Editing a minibinder against a Saccharibacillus Fe2+/Zn2+ uptake regulation protein

Target, the Fe2+/Zn2+ uptake regulation protein from Saccharibacillus: MISVEEQLKSMKQQMISKGYKSTIQREATMRVLLEHERDHMSAEDVYMRVKTRFPEIGLATVYRTLELLTELHLVEKMNFGDGVARFDLRSEDHEHMHHHMICSICGEVEEIQDDWLSELEQRVKREYGFNVSDHRLDFIGTFSSCKHGDCHRHRENAS

Starting binder: QEEEIPFEDMSEEDREEMIEFAEEEVERRGITDDDLIDEIFERVFDKSEYLSREEIIEEMDRYLQ

The two are predicted to dock like this:
């Protein structure tokens, strides 16, 4: 298992290899993202956690860092239809795995680990000569557990 | 004739628009040093009591003389 410190070192090296300095401000934001992986945090969510440990770092600095990390493809910027951008680390093991299920009843979001569009991307490349660098697919619907008005209850009937 | 609320009190959507505006101004001015850009953003956004697009321009003009 790779520790947060080892992952942070790797992210810092990737940033440096792309020509950017790894400042304390940038490191603070990266650390919060690593510690809260898959939490789909907004910039304000990230800021509140950064502020707890690094009170000198302002909200705009956090925004700027998140945008930089997104431009460097170290972070994924997402919007789930509520008008608020969310940020998660891009994992090399999860390349092209940006599929989500969004429950229309409770708003619960769950990530699909598989890349179901891989064959489609290969077809786009072959037929149109277009090299796909990224995609996103969100499904909007209801979980089976929400059939009775409660998305997190009574899974015992699933068996 | 701009928004006259603190950056921290804006909606997240409005914050993104203000950040995007400031980034476009930085690019238009030819500023490429990310450490300098971070310093400008901190001064413009984190120290302002009220923020407008005009104030962003004025602060960048003052800083880059």

All structures and effects described here come from computation, and none has been measured in an experiment.

Step 1. F7Y+E8D+E12A edits the starting design, our template. In the binder's opening loop, F7 rests against target L59, A60 and Y63, while E8 grazes target Y47 and L59. E12, in helix 1, hydrogen bonds to target S42 and touches V84, close to the like-charged E44. Predicted binding is reduced, and the edits are dropped. The variant has no reliable bound structure to inspect. A hydroxyl on a hydrophobic patch could be costly, as could losing the S42 bond, but the edits cannot be separated.

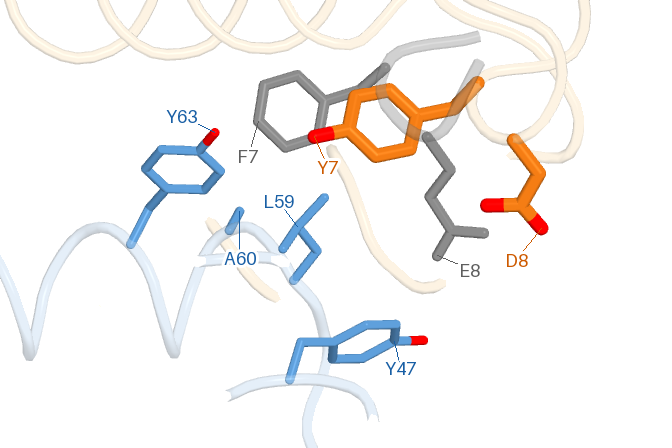
F7Y and E8D near target Y47, L59, A60 and Y63, with old side chains in gray, new ones in orange and target residues in blue. Each close-up shows one of several predicted models, with close polar atoms joined by dashes; a bond that most other predictions lack is treated as absent in the text.

Step 2. D35Q+I37D+D38E rearranges the charges on binder helix 2. D35 forms salt bridges with target K21 and R26, I37 leans on R64, and D38 pairs with R26 and R64. Predicted binding is essentially unchanged, so the template stays. Q35 only brushes K21. E38 keeps R26 and reaches T23, while D37 picks up a salt bridge to R64 as binder positions 34 and 38 lose theirs. Gains and losses probably cancel, suggesting that this basic patch accepts more than one arrangement of acids.

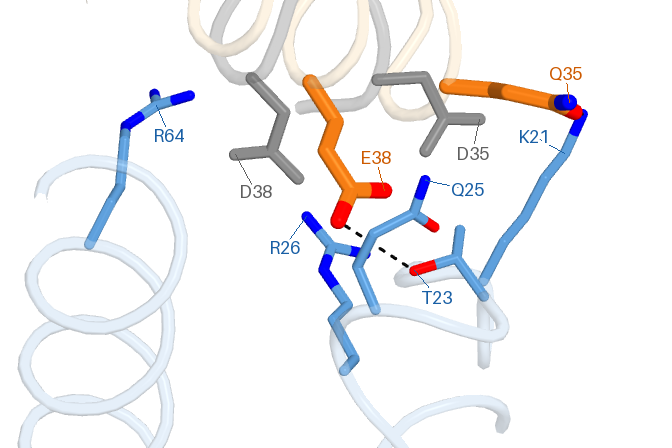
D38E and D35Q with target K21, T23, Q25, R26 and R64.

Step 3. Y50K changes a binder loop residue that has no lasting contact with the target. This leaves predicted binding about the same and is not kept. The lysine makes no steady contact either. Binder D46 loses its contacts with target A60, apparently at little cost.

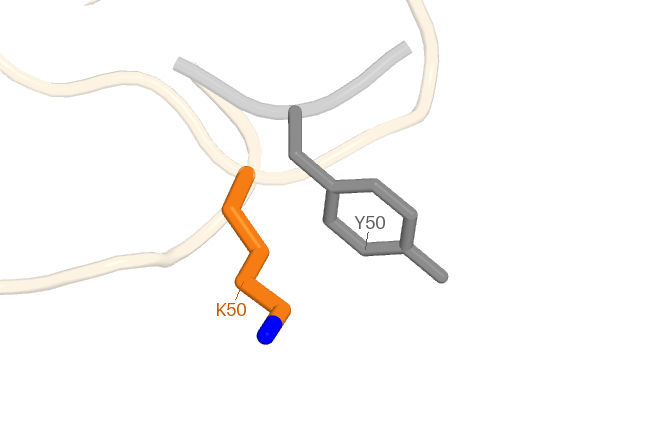
Y50K, with no target residue near enough to draw.

Step 4. I19V+F45L+I56L changes a hydrophobic residue in each binder helix. I19 sits against target Y63 and F45 against target A60, while I56 is away from the interface. Predicted binding is improved, and this becomes the template. V19 and L45 keep the same partners, and L56 stays out of contact. Elsewhere, binder F41 now reaches target A60 and binder E12 lies against target E44. The smaller side chains may let the helices seat more closely, though no single edit can be credited.

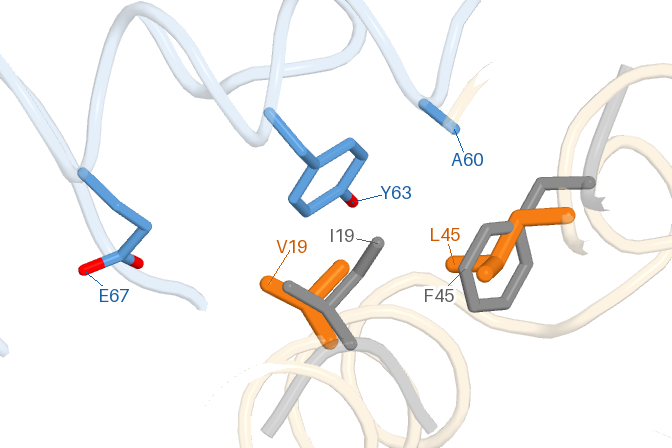
I19V and F45L with target A60, Y63 and E67.

Step 5. D46K reverses a charge in binder helix 2. The aspartate lies against target G58 and A60, hydrogen bonding to the backbone of L59, A60 and T61 and to the T61 side chain. Predicted binding is greatly reduced, and the template is retained. No convincing complex emerges. These target residues begin a helix, where exposed backbone NH groups and a partial positive charge suit a short carboxylate. Aspartate likely caps that helix, which lysine, positive and unable to accept those bonds, cannot do.

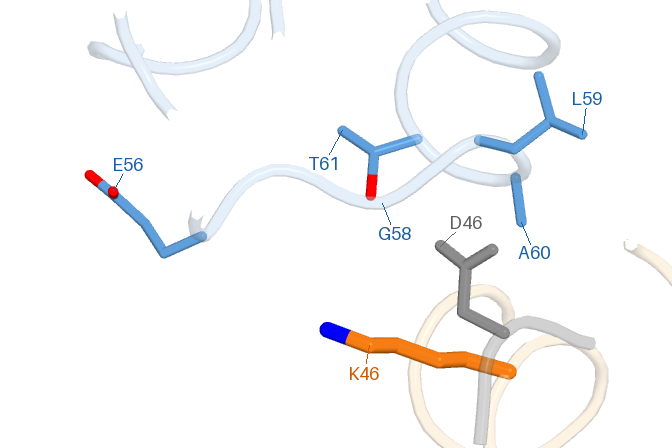
D46K with target E56, G58, L59, A60 and T61.

Step 6. E23F+L45Q edits both interface helices. In this template, binder E23 touches target E67, an acid against an acid, and L45 covers target A60. The pair is discarded, with predicted binding sharply reduced. The binder has no dependable placement, so the cause is uncertain. Glutamine may be too polar for the A60 contact, or phenylalanine too bulky at position 23.

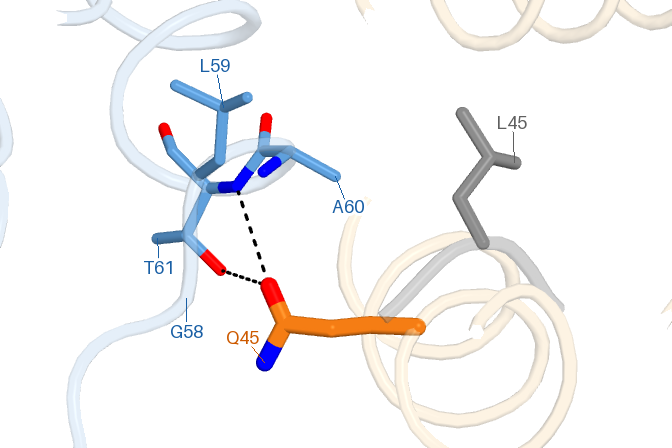
L45Q with target G58, L59, A60 and T61.

Step 7. F7L+V19T alters two binder residues that touch target Y63, with F7 also covering L59 and A60. Again predicted binding is heavily reduced, and the template stands. There is no trustworthy model of the bound variant. Leucine gives up the broad aromatic face and threonine replaces a methyl with a hydroxyl, so either could weaken the nonpolar packing around Y63.

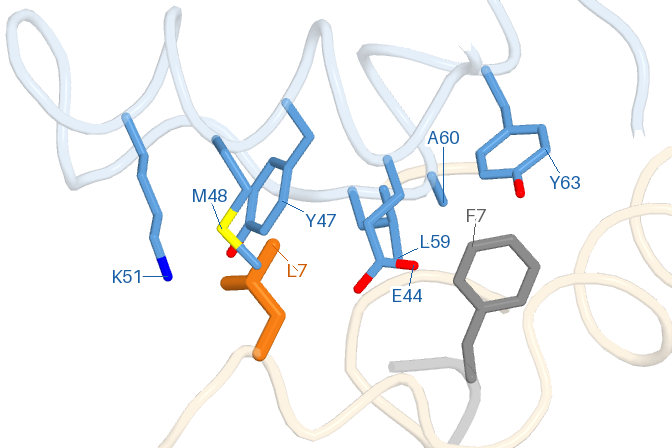
F7L, with the variant overlaid on the template's pose, near target residues including Y47, L59, A60 and Y63.

Step 8. R15Q removes a positive charge from binder helix 1, where the arginine forms a salt bridge with target E44 and lies along L59 and Y63. Predicted binding is improved, and the edit is carried forward. Q15 hydrogen bonds to both E44 and Y63 and nestles against them. Its shorter, neutral side chain can both donate and accept hydrogen bonds, and probably fits between the two better. A salt bridge is not automatically the best use of a position.

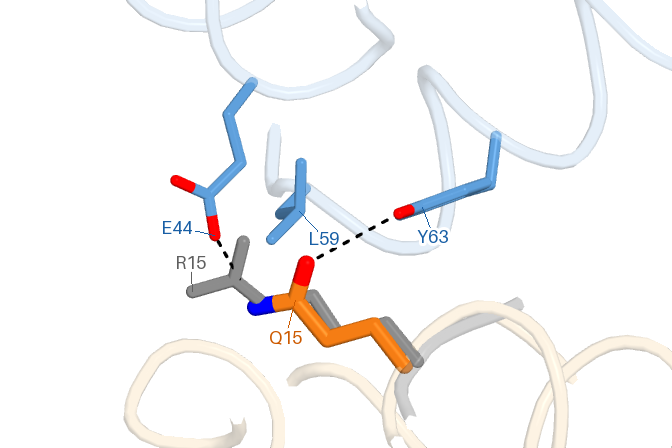
R15Q with target E44, L59 and Y63.

Step 9. E59Q neutralizes an acid in binder helix 3 that has no steady target partner. The result is improved predicted binding, so Q59 joins the template. It has no steady partner either, and the contacts do not explain the gain.

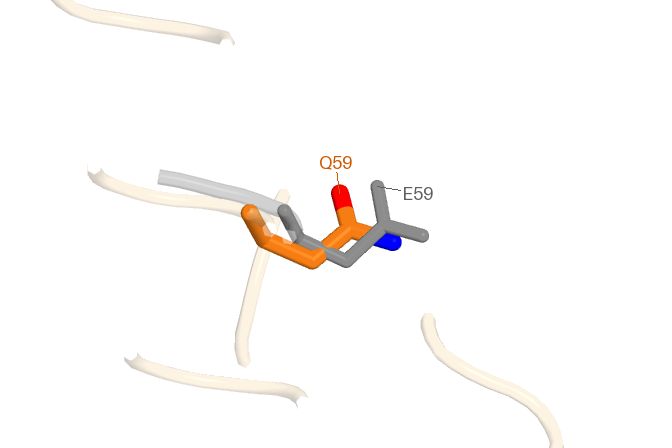
E59Q, with no target residue within drawing range.

Step 10. E12D shortens a helix 1 acid by one methylene. Binder E12 hydrogen bonds to target S42 and touches E44 and V84. Predicted binding is reduced, so glutamate stays. D12 still meets V84, but loses the S42 bond and the packing on E44 while remaining near that negative charge. Binder Q15 also loses its bond to target Y63 and its packing on E44 and L59. With charge held constant, reach is the likely issue: aspartate keeps the repulsion without the compensating hydrogen bond.

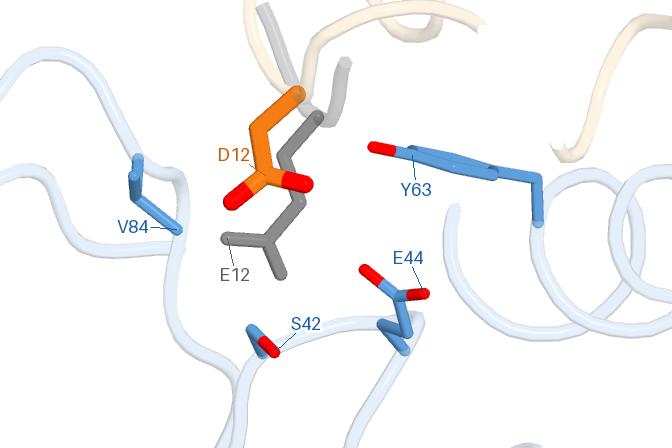
E12D with target S42, E44, Y63 and V84.

Step 11. E42D+L45A shortens two side chains in binder helix 2. E42 just skims target T61, and L45 sits on A60. Predicted binding is reduced by a wide margin, and neither edit is kept. D42 gains hydrogen bonds to target Q25 and T61, and binder E23 gains a salt bridge to R64. However, A45 has no steady contact, and binder E12 loses its hold on target S42 and E44. Lost cover over A60 is a plausible cause and would fit step 6, though neither step isolates position 45. The new polar contacts are evidently not enough.

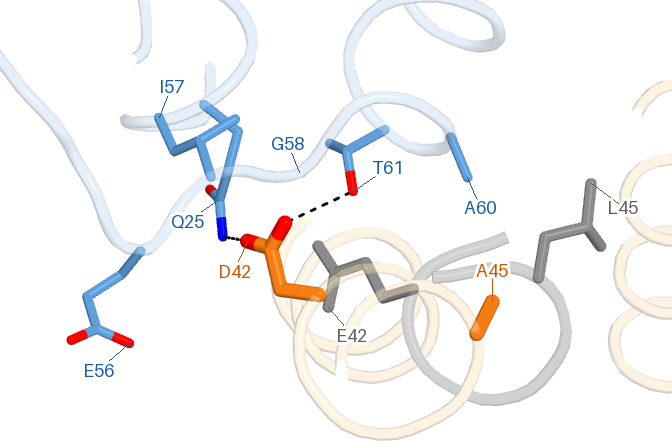
E42D and L45A with target residues including Q25, G58, A60 and T61.

Step 12. V19W puts a large ring in binder helix 1, where valine touches only target Y63. Predicted binding is reduced, and the template keeps valine. W19 spreads across target A60, Y63, R64 and E67, but its neighbors lose out. Binder Q15 gives up its Y63 bond and E44 packing, binder F41 leaves A60, and binder E12 comes near another target acid, D45. Tryptophan seems to crowd a site that was already well filled.

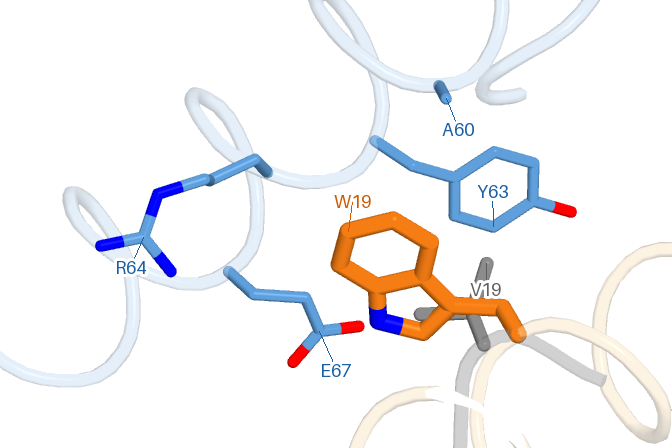
V19W with target A60, Y63, R64 and E67.

Step 13. E55A removes an acid from binder helix 3, clear of the target. Predicted binding is practically unchanged, and the edit is left out. A55 is also out of contact. Set beside step 9, this suggests that removing a distant negative charge is no general recipe.

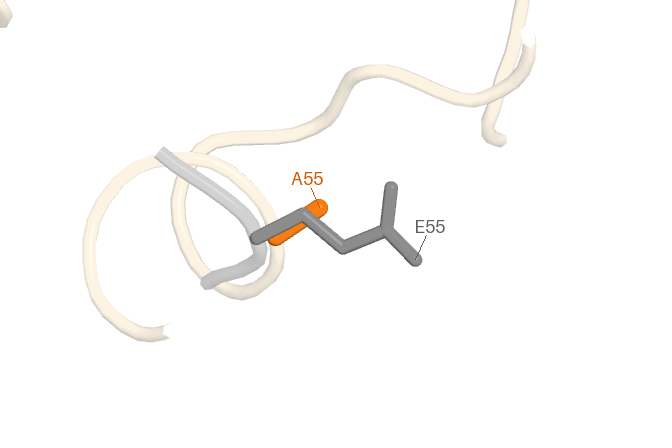
E55A, with no target residue close enough to show.

Step 14. E17A+E23M replaces two acids in binder helix 1. E17 has no regular partner, while E23 lies against the like-charged target E67. With predicted binding improved, both edits enter the template. A17 stays out of contact and M23 lightly touches target R64, while binder D35 loses its packing on target K21. Relief of the repulsion with E67 is a reasonable guess, although alanine may also stabilize the helix. Phenylalanine removed the same charge in step 6, so its rigid bulk or the accompanying L45Q presumably outweighed any benefit there.

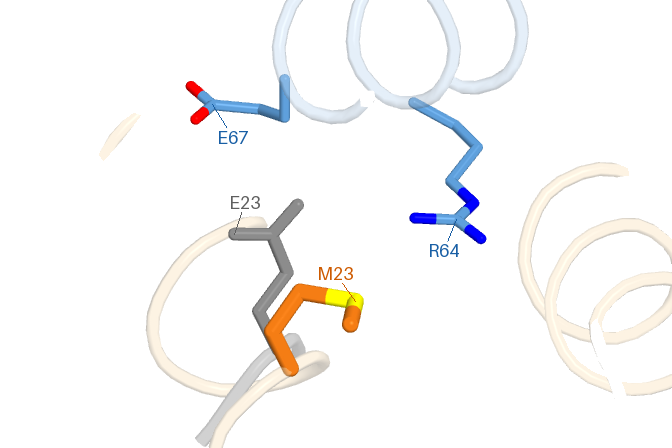
E23M with target R64 and E67.

Step 15. Y50K comes up again on the newer template, where the binder's loop tyrosine still lacks a steady target contact. There is no real change in predicted binding, and Y50 stays. As before, the lysine finds no partner, consistent with a position outside the interface.

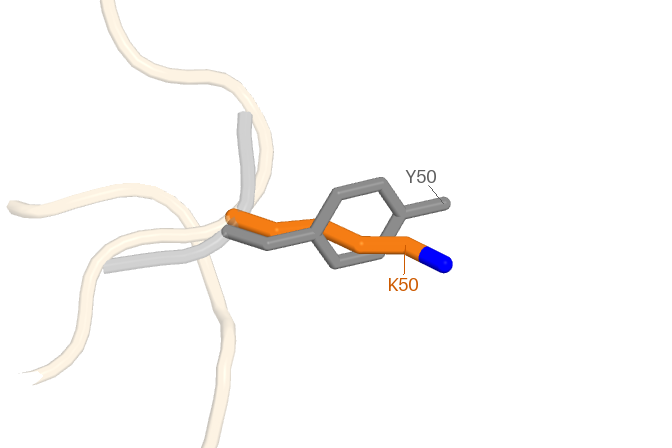
Y50K on the newer template, with no target residue near enough to draw.

Step 16. F7V+E42L+D46W changes the binder's opening loop and helix 2. F7 covers target L59, A60 and Y63, E42 grazes T61, and D46 bonds to the start of the target helix at L59 to T61. Predicted binding is drastically reduced, and the set is rejected. No credible bound arrangement is found. Tryptophan cannot supply the carboxylate cap, which by analogy with step 5 could be enough, and valine at position 7 may add to the loss by covering less surface.

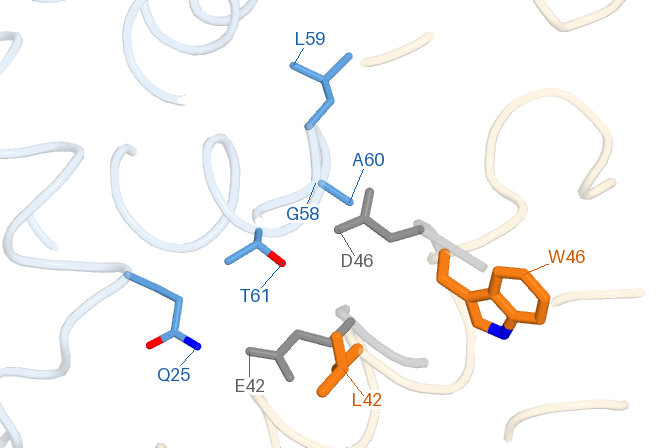
D46W and E42L, with the variant overlaid on the template's pose, near target Q25, G58, L59, A60 and T61.

Step 17. D34R reverses a charge in binder helix 2, where the aspartate touches target Y20 and forms salt bridges with R26 and R64. Predicted binding is strongly reduced, so the template is kept. R34 hydrogen bonds to Y20 and finds a salt bridge with target E71, but the original bridges are gone, as is the bond from binder Q15 to target Y63. Placing a positive charge beside the target's arginines probably costs far more than the new partner returns.

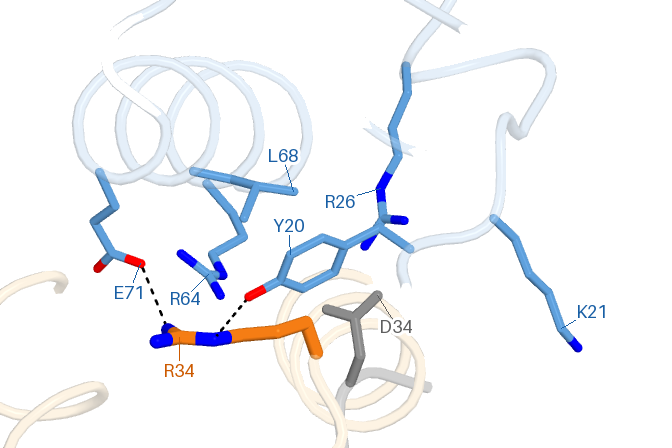
D34R with target Y20, K21, R26, R64, L68 and E71.

The best design overall is the template from step 14, carrying R15Q+E17A+I19V+E23M+F45L+I56L+E59Q. Its interface is modelled with confidence, and its predicted binding is greatly improved over the start.

Final binder: QEEEIPFEDMSEEDQEAMVEFAMEEVERRGITDDDLIDEIFERVLDKSEYLSREELIEQMDRYLQ

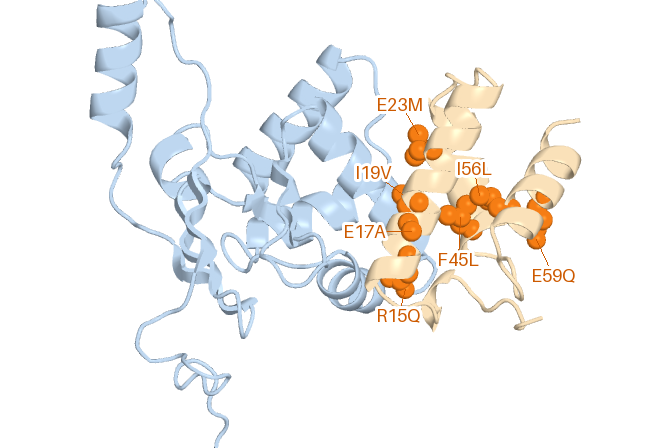
The final complex, with the target in pale blue, the binder in pale orange and side chains that differ from the start as orange spheres.

For this target, the predictions favor acids on binder helix 2. D46 caps the target helix at L59 to T61, while D34, D35 and D38 meet the basic patch of K21, R26 and R64. Some reshuffling of acids against that patch is tolerated, but a positive charge at 34 or 46 is strongly disfavored.

Between these sites, the predictions favor snug nonpolar cover of target L59, A60, Y63 and the stem of R64, supplied by binder F7, V19, I37, F41 and L45. Tryptophan at 19 appears too large. Variants that replace F7, make 19 or 45 polar, or cut 45 to alanine all fare poorly, though each carries other edits too.

Along helix 1, the favored residues are a glutamate at 12, long enough to reach target S42, and a glutamine at 15 linking target E44 and Y63. More tentatively, position 23 prefers a flexible, neutral side chain to an acid beside target E67. Throughout, the predictions disfavor adding new contacts at the expense of these existing ones.